The target is the phosphotyrosine protein phosphatase I domain-containing protein from Phycisphaerae bacterium, possibly just one domain of it.

Target sequence: MTDRPRIMFLCTANSARSQLAEAILRDRAGDEMTACSAGTHPATVHPLAIKVLEEVGINADGLRSTTVEEVLAEGPVTLTIAVCAAASEKCPVVAGEQVQAWPFDDPASCQGDEEARRQAFRTARDQIAQKIDRWLASERS

Starting minibinder sequence: SENEEALKELEEFYEYVKKNYPNSRYFSTLEAYYAMKRFVGDITKEQLERIKKVFMKALEEEAKERQ

Co-folded model of the target and the binder:
Amino acid sequence: MTDRPRIMFLCTANSARSQLAEAILRDRAGDEMTACSAGTHPATVHPLAIKVLEEVGINADGLRSTTVEEVLAEGPVTLTIAVCAAASEKCPVVAGEQVQAWPFDDPASCQGDEEARRQAFRTARDQIAQKIDRWLASERS
Amino acid sequence: SENEEALKELEEFYEYVKKNYPNSRYFSTLEAYYAMKRFVGDITKEQLERIKKVFMKALEEEAKERQ
Repeated sequence: MTDRPRIMFLCTANSARSQLAEAILRDRAGDEMTACSAGTHPATVHPLAIKVLEEVGINADGLRSTTVEEVLAEGPVTLTIAVCAAASEKCPVVAGEQVQAWPFDDPASCQGDEEARRQAFRTARDQIAQKIDRWLASERS
Repeated sequence: SENEEALKELEEFYEYVKKNYPNSRYFSTLEAYYAMKRFVGDITKEQLERIKKVFMKALEEEAKERQ
């Protein structure tokens, strides 16, 4: 077991859900574990992901869309958490001992106006934070 | 195509690691990576070589620690 677990949130684009998860985990437990994220086909960090994190005082500085190769080149990963809709026919990841799949709808797929899109990101932020809080409670007990 | 060839080589690499490093803490990450790449079908030979190099370095270092 390493001194400090390194948790990688994995999705395709690494633009929204995995960025939210990384920032929230770092905010909640950054002194206990290292949070990072990657995409299998990285794009750019969605501006609304940064915005909704800042709305609740969570630091979004330094968030980047990165490859799995880049994350692994910096050191070992203790746990990979795939961030996708597990109920979706399009999420191929099967949970195992050192891989989890956390289902969240993609807030970037919202087709509403700017306020509706921002609210979709707030909902995703809050759902991800709730999952992280529950997961941390189970890890600390 | 080049994409199809790279994906087949990724599958071969996944099977190699499954056979030779089944208890590695890195195997589950490789499995998730492979599953997502197989579903999307979007990998280049350059990406394949980078990911294989990084995983093999990690796997070999872990194996030395366990000896």

All structures and changes in binding described here are computed predictions, with no measurement to confirm them.

The starting design is the first reference, and substitutions are carried forward only when a mutant takes over that role. In the binder's loops, Arg25 grazes target Pro76, Val77 and Gln98, and Asp42 grazes target His41. Is R25S+D42S predicted to bind more strongly or more weakly than the reference? Neither; it is about on par, and the reference stays. Ser25 still brushes Gln98, and Ser42 hydrogen-bonds to His41 through backbone. The old side chains touched little, which may explain the tolerance.

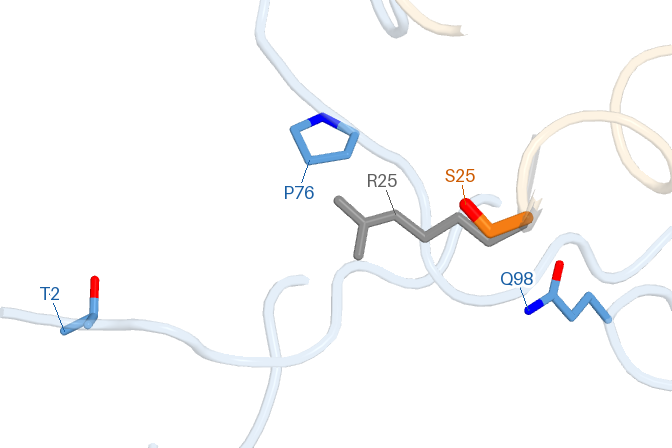
R25S near target Thr2, Pro76 and Gln98, with the old side chain in gray, the new one in orange and target residues in blue. These views use one predicted model apiece and draw its polar contacts as dashes; the text counts only contacts that most of the models share.

Binder Lys37, in helix 2, leans on target Thr40 and hydrogen-bonds to its backbone, while Ile51, in helix 3, meets target Val68 and Glu69. Does K37H+I51L reduce the predicted affinity? No, it leaves it roughly as is, and neither substitution is kept. His37 rests against Thr40 without the hydrogen bond, and Leu51 only skims its partners. Neither the bond nor that close fit seems essential.

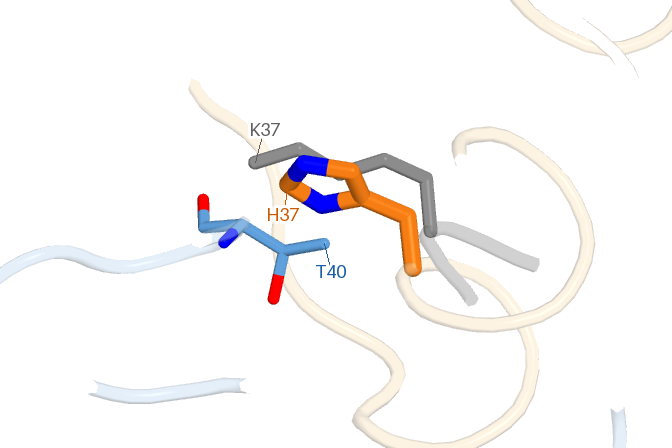
K37H beside target Thr40.

In helix 2, binder Ala32 sits against target Val93 and Val99, and Tyr33 against target Thr40 and Val68. Is A32R+Y33M a predicted upgrade over the reference? No, it is a large downgrade, and the mutant cannot be placed reliably on the target. A long, charged arginine probably fits poorly against the valines, though losing the aromatic ring could matter too.

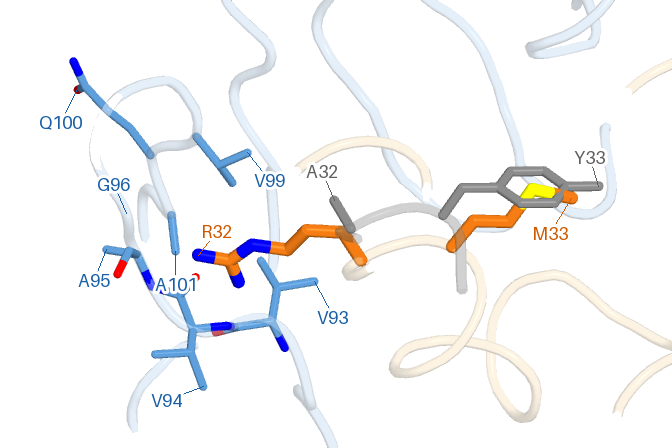
A32R+Y33M laid onto the earlier design's pose, near target Val93, Val99 and Ala101.

Binder loop residue Ser24 lightly touches target Gln98, and Val54, in helix 3, rests on target Leu72. Is S24D+V54L predicted to be the better binder? No, it is predicted worse, and its position on the target is uncertain. Leucine may be too bulky at 54, but the added charge at 24 cannot be ruled out.

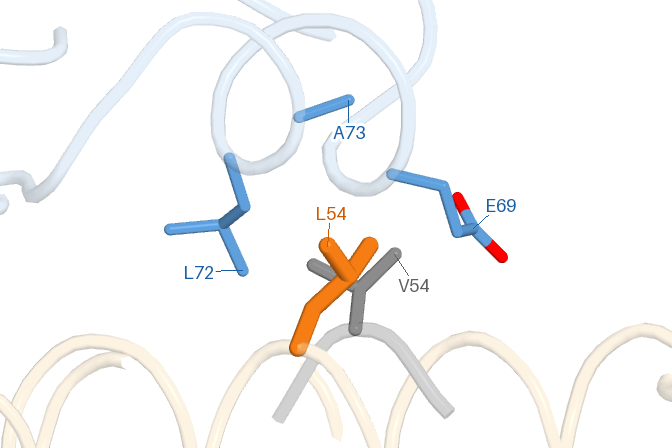
V54L near target Glu69, Leu72 and Ala73.

Binder Ser28, early in helix 2, contacts target Gln98 and Val99, while Val54 lies against target Leu72. Could S28P+V54T boost binding? Yes, the predicted gain is large, and this mutant becomes the reference. Pro28 keeps the Gln98 contact, Thr54 lies against target Glu69, and binder Tyr26 gains target Gly75. Proline may steady the helix's first turn, and threonine offers valine's shape with a hydroxyl suited to a polar neighbor. Their contributions cannot be separated.

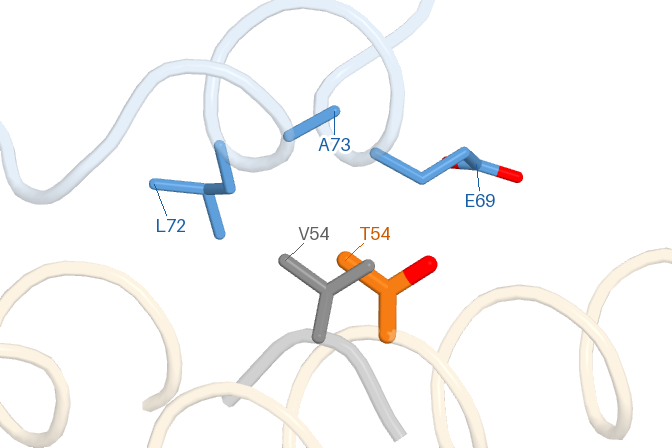
V54T near target Glu69, Leu72 and Ala73.

Binder Arg25 now rests on target Pro76, and Tyr33 still spans target Thr40 and Val68. What does R25Y+Y33N do to predicted binding? It weakens it greatly, leaving no dependable model of the complex. A small, polar asparagine probably cannot cover the surface that Tyr33 did, although the change at 25 may share the blame.

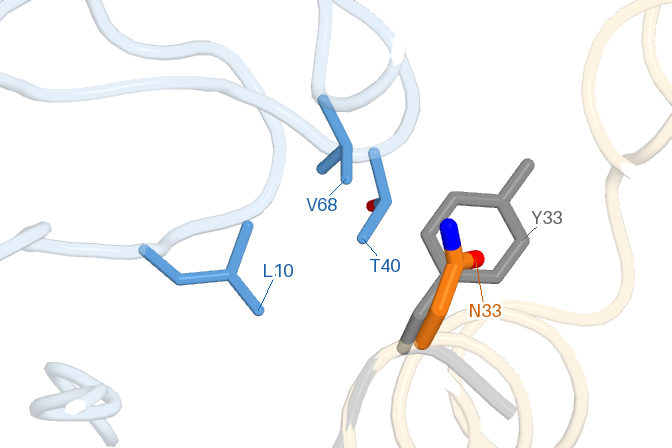
Y33N laid onto the earlier design's pose, near target Leu10, Thr40 and Val68.

Binder Tyr26, in helix 2, covers target Leu72, Gly75 and Pro76, while Ala32 now only brushes target Leu10, Thr80, Val93 and Val99. Is Y26S+A32G predicted to be stronger or weaker than the reference? Much weaker, with no clear way of docking. Serine gives up a broad ring and glycine tends to loosen helices, so either could be responsible.

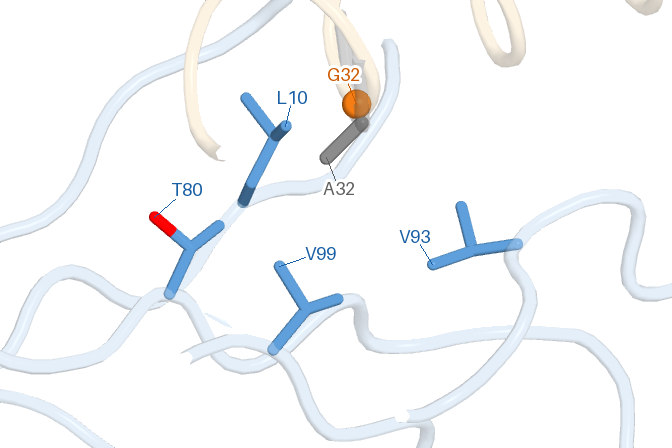
A32G laid onto the earlier design's pose, near target Leu10, Thr80, Val93 and Val99.

Binder Lys37 touches target Thr40 and bonds to its backbone, while Arg50, in helix 3, forms a salt bridge with target Glu69. Does K37Q+R50Y reduce the predicted affinity? No, it raises it, and this mutant is the new reference. Gln37 and Tyr50 touch the same partners without the hydrogen bond or salt bridge. Binder Ala32 settles against target Thr80 and Val99, and binder Asp42 gains a backbone hydrogen bond with target His41. Binder Ala35 and Met36 lose target Pro92 and Thr40, respectively. The binder may sit slightly differently, but these contacts do not clearly explain the gain.

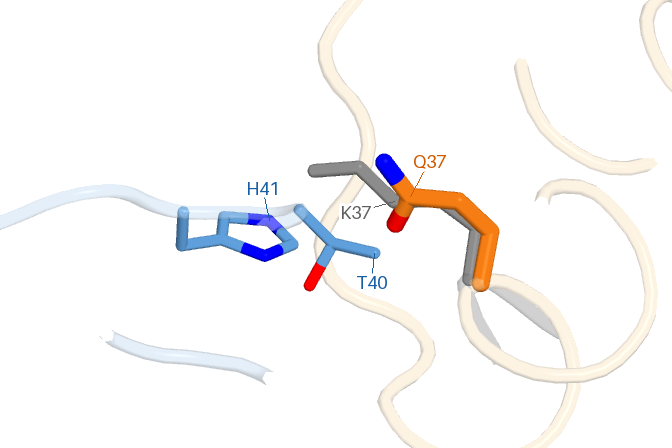
K37Q near target Thr40 and His41.

Binder Ala32 fits against target Thr80 and Val99, and binder Val40, late in helix 2, skims target Thr12, Thr40 and His41. Is A32L+V40F a predicted upgrade? No, it is a steep downgrade, with no trustworthy bound structure. Both side chains grow, so crowding is plausible. Like the arginine mutant, this suggests little spare room at 32.

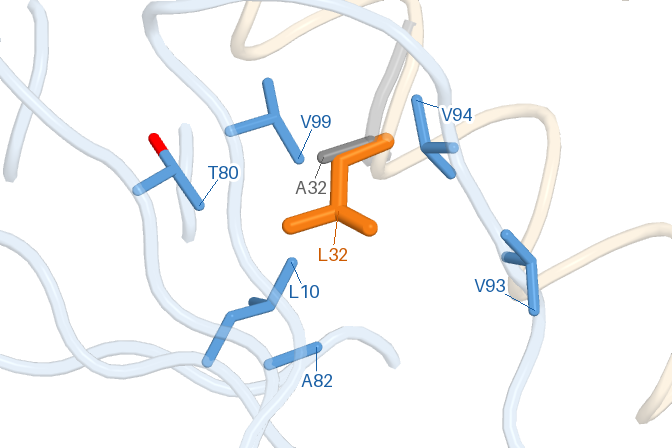
A32L among target Leu10, Thr80, Ala82, Val93 and Val99.

Binder Val40 has only those light contacts, and Gln47, in helix 3, grazes target Thr40, His41 and Glu69. Is V40Q+Q47F predicted to be the better binder? No, it is predicted far worse and cannot be positioned with confidence. The sparse original contacts do not explain this, though phenylalanine may suit these polar surroundings poorly.

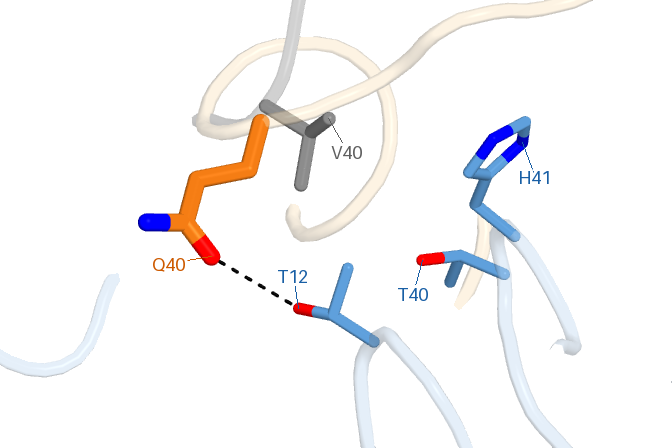
V40Q near target Thr12, Thr40 and His41.

Binder Tyr33 lies across target Thr40 and Val68, and loop residue Ile43 just reaches target His41. Could Y33R+I43L boost binding? No, a large loss is predicted. Arg33 forms a salt bridge with target Glu69, and Leu43 has no lasting target contact. Binder Tyr26, Thr29 and Gln37 lose their links to target Gly75, Thr80 and Thr40, respectively. The new charge pair apparently cannot replace the ring's packing.

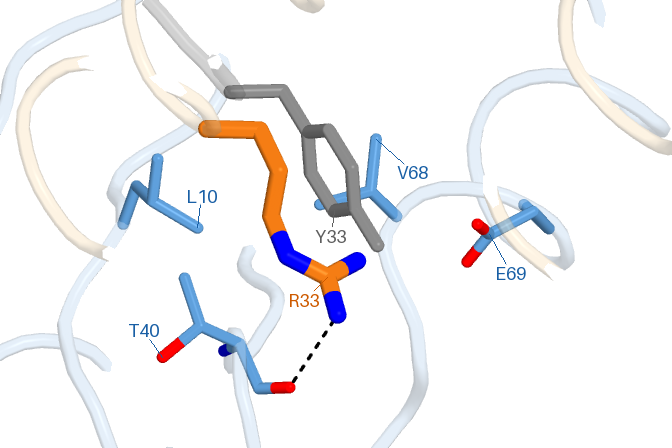
Y33R near target Leu10, Thr40, Val68 and Glu69.

Binder Arg25 leans on target Pro76, and Met36, in helix 2, reaches target Leu10, Cys11 and Val93. What does R25V+M36Y do to predicted binding? It weakens it sharply. Val25 keeps Pro76, while Tyr36 adds target Thr40 and Ala82 and hydrogen-bonds to target Thr12. Binder Gln47 also bonds to target His41. However, binder Tyr26 loses target Gly75, and binder Thr29 and Ile51 lose hydrogen bonds to target Thr80 and Glu69. The rigid ring may gain local contacts at the expense of the overall fit.

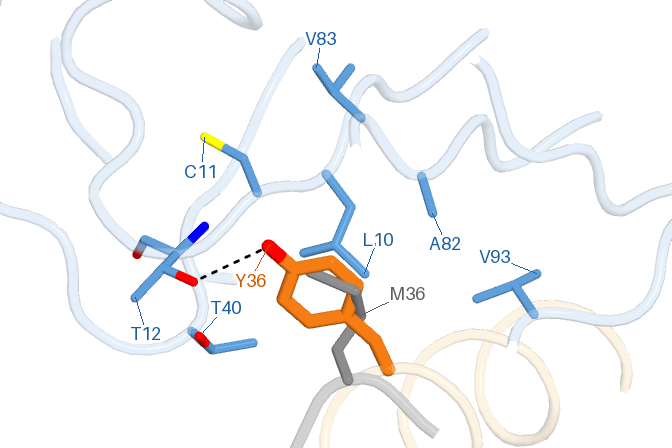
M36Y among target Leu10, Cys11, Thr12, Thr40, Ala82 and Val93.

Binder Val40 sits loosely by target Thr12, Thr40 and His41, and Tyr50 rests on target Glu69. Is V40E+Y50R predicted to be stronger or weaker than the reference? Stronger, and it becomes the reference. Glu40 lies against Thr12 and hydrogen-bonds to both target threonines, whose hydroxyls are natural partners for a carboxylate. Arg50 restores the salt bridge. Binder Gln47 gains a hydrogen bond to His41, while binder Ile51 loses its backbone bond with Glu69. Glu40 is a plausible source of the gain, but it is not tested alone.

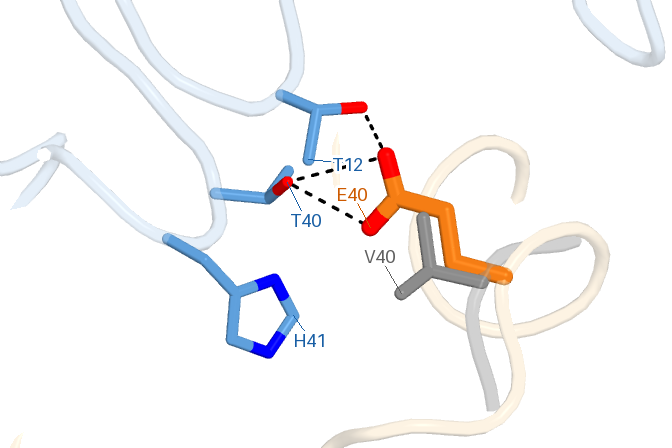
V40E near target Thr12, Thr40 and His41.

Binder Arg25 contacts target Pro76, and Glu40 bonds to target Thr12 and Thr40. Does R25Q+E40K reduce the predicted affinity? Yes, greatly. Gln25 retains Pro76, but Lys40 trades the threonines for a salt bridge with target Glu89. That exchange is the likelier cause, since lysine cannot accept hydrogen bonds as glutamate does.

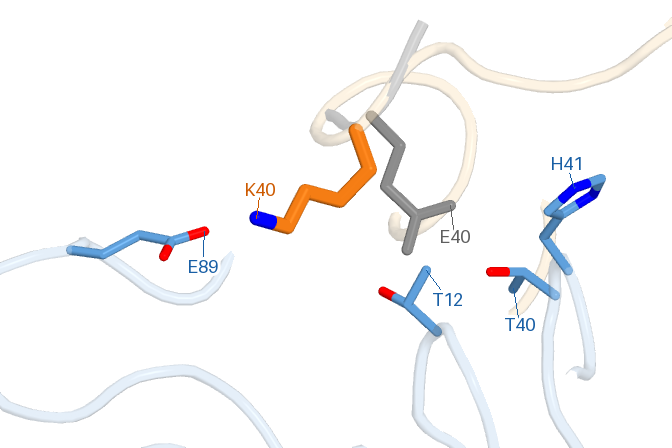
E40K near target Thr12, Thr40, His41 and Glu89.

Binder Gln37 touches target Thr40, and Phe55, in helix 3, sits on target Leu72. Is Q37R+F55K a predicted upgrade? No, it is a major downgrade, and the binding arrangement is unresolved. Position 37 has already accommodated lysine, histidine and glutamine, so suspicion falls more on putting a charge where a ring met a hydrophobic leucine.

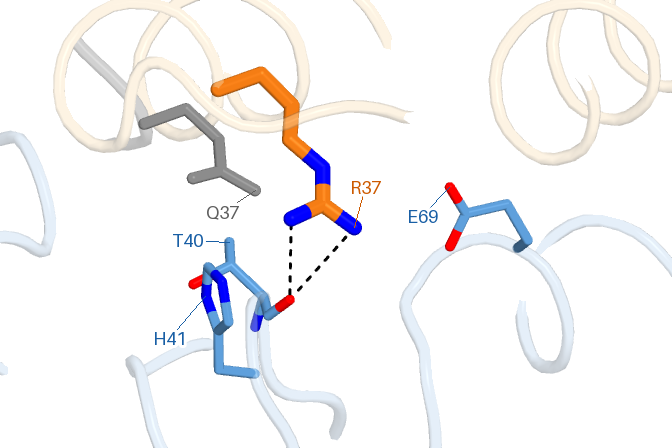
Q37R near target Thr40, His41 and Glu69.

Binder Gln47 hydrogen-bonds to target His41 and the backbone of target Thr40, while Thr54 meets target Glu69. Is Q47L+T54I predicted to be the better binder? No, it is predicted much worse. Leu47 only grazes its partners, though Ile54 keeps Glu69. Binder Tyr26, Thr29 and Glu40 lose packing against target Gly75, Leu72 and Thr12, respectively. Leucine's side chain cannot form the lost hydrogen bonds, and extra bulk at 54 may also hurt.

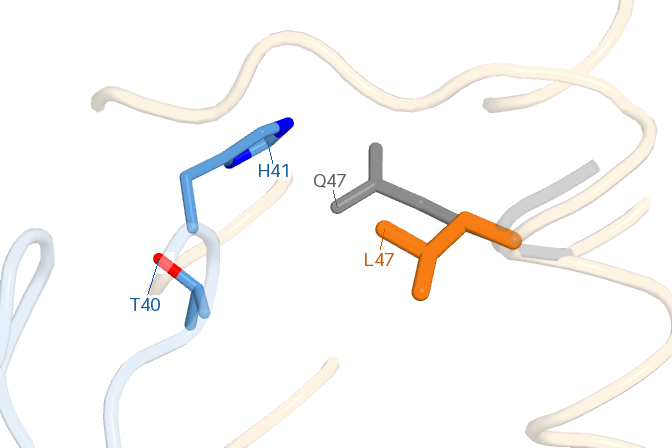
Q47L near target Thr40 and His41.

In helix 2, binder Pro28 rests against target Gln98, while Thr29 touches target Leu72 and Val77 and hydrogen-bonds to target Thr80. Could P28G+T29G boost binding? No, it is expected to fall a long way. Gly28 and binder Ser24 make backbone hydrogen bonds with Gln98, and binder Phe55 gains target Val68. But Gly29 merely skims target Met8 and Thr80, and binder Ala32 and Gln47 lose target Val99 and His41, respectively. Adjacent glycines probably loosen the helix while removing useful side chains.

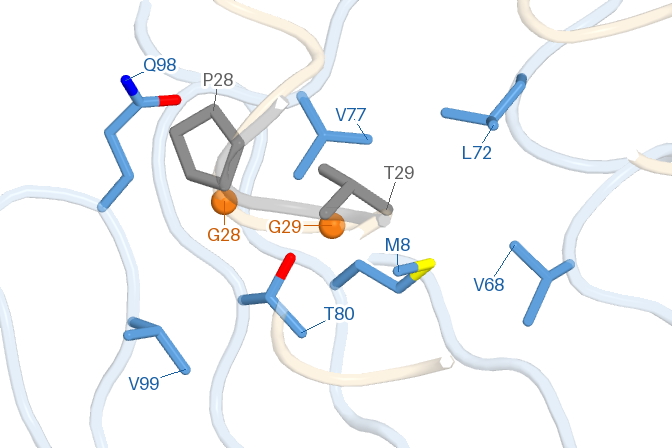
P28G+T29G near target Met8, Leu72, Val77, Thr80 and Gln98.

Binder Met36 lies against target Leu10 and Cys11, and Glu40 bonds to target Thr12 and Thr40. What does M36Q+E40S do to predicted binding? It weakens it. Gln36 contacts target Thr40 instead, and Ser40 only brushes target Thr12 and His41. Glutamine is probably too polar for methionine's site, and serine too short to keep glutamate's bonds.

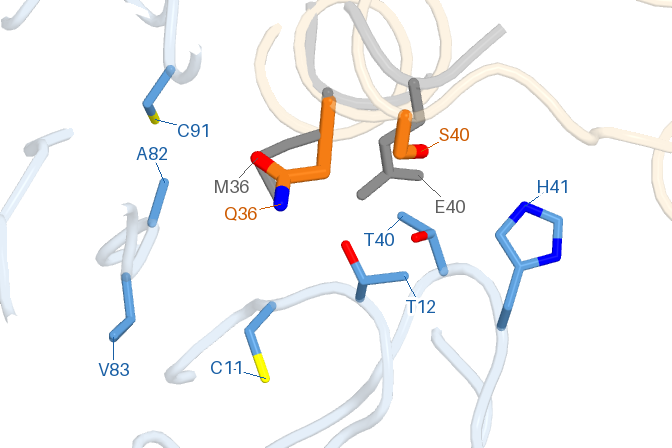
M36Q+E40S near target Cys11, Thr12, Thr40, His41 and Ala82.

The best design overall is the V40E+Y50R mutant, which differs from the start by S28P+K37Q+V40E+V54T, since position 50 is arginine again. It is predicted to bind far better than the starting design, and its interface is modelled with confidence.

Final sequence: SENEEALKELEEFYEYVKKNYPNSRYFPTLEAYYAMQRFEGDITKEQLERIKKTFMKALEEEAKERQ

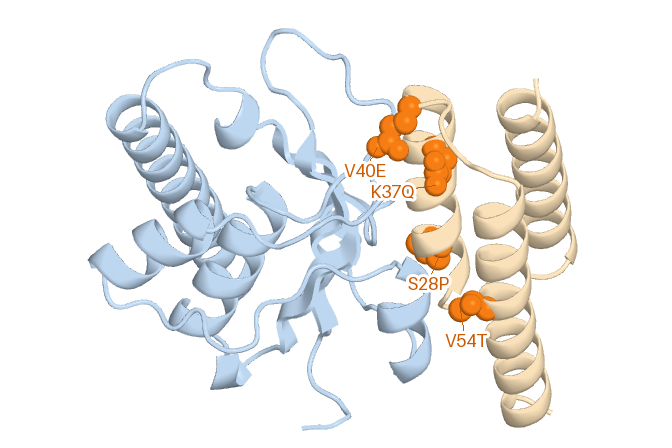
The whole final complex, with the target in pale blue, the binder in pale orange and side chains that differ from the start as orange spheres.

Because substitutions come in pairs, preferences at single positions are inferences. The predictions favor a closely fitted, largely nonpolar face on the binder's helix 2. It has Tyr26 over target Leu72, Gly75 and Pro76, a small Ala32 against target Thr80 and Val99, Tyr33 across target Thr40 and Val68, and a flexible Met36 against target Leu10 and Cys11. Binder Pro28 sits by target Gln98, and binder Phe55, from helix 3, also covers target Leu72.

Around that face, they favor well-placed polar groups: binder Thr29 for target Thr80, Glu40 for target Thr12 and Thr40, Gln47 for target Thr40 and His41, and a compact Thr54 beside target Glu69. Binder positions 37 and 50 appear more forgiving, with glutamine and arginine in the best design.

The predictions argue against bulk at binder positions 32 and 54, glycines in helix 2, replacing the rings at 26, 33 or 55, tyrosine or glutamine at 36, a positive charge at 40, and hydrophobic side chains at 47. An extra salt bridge or hydrogen bond does not appear worthwhile when it displaces the contacts that hold the binder in place.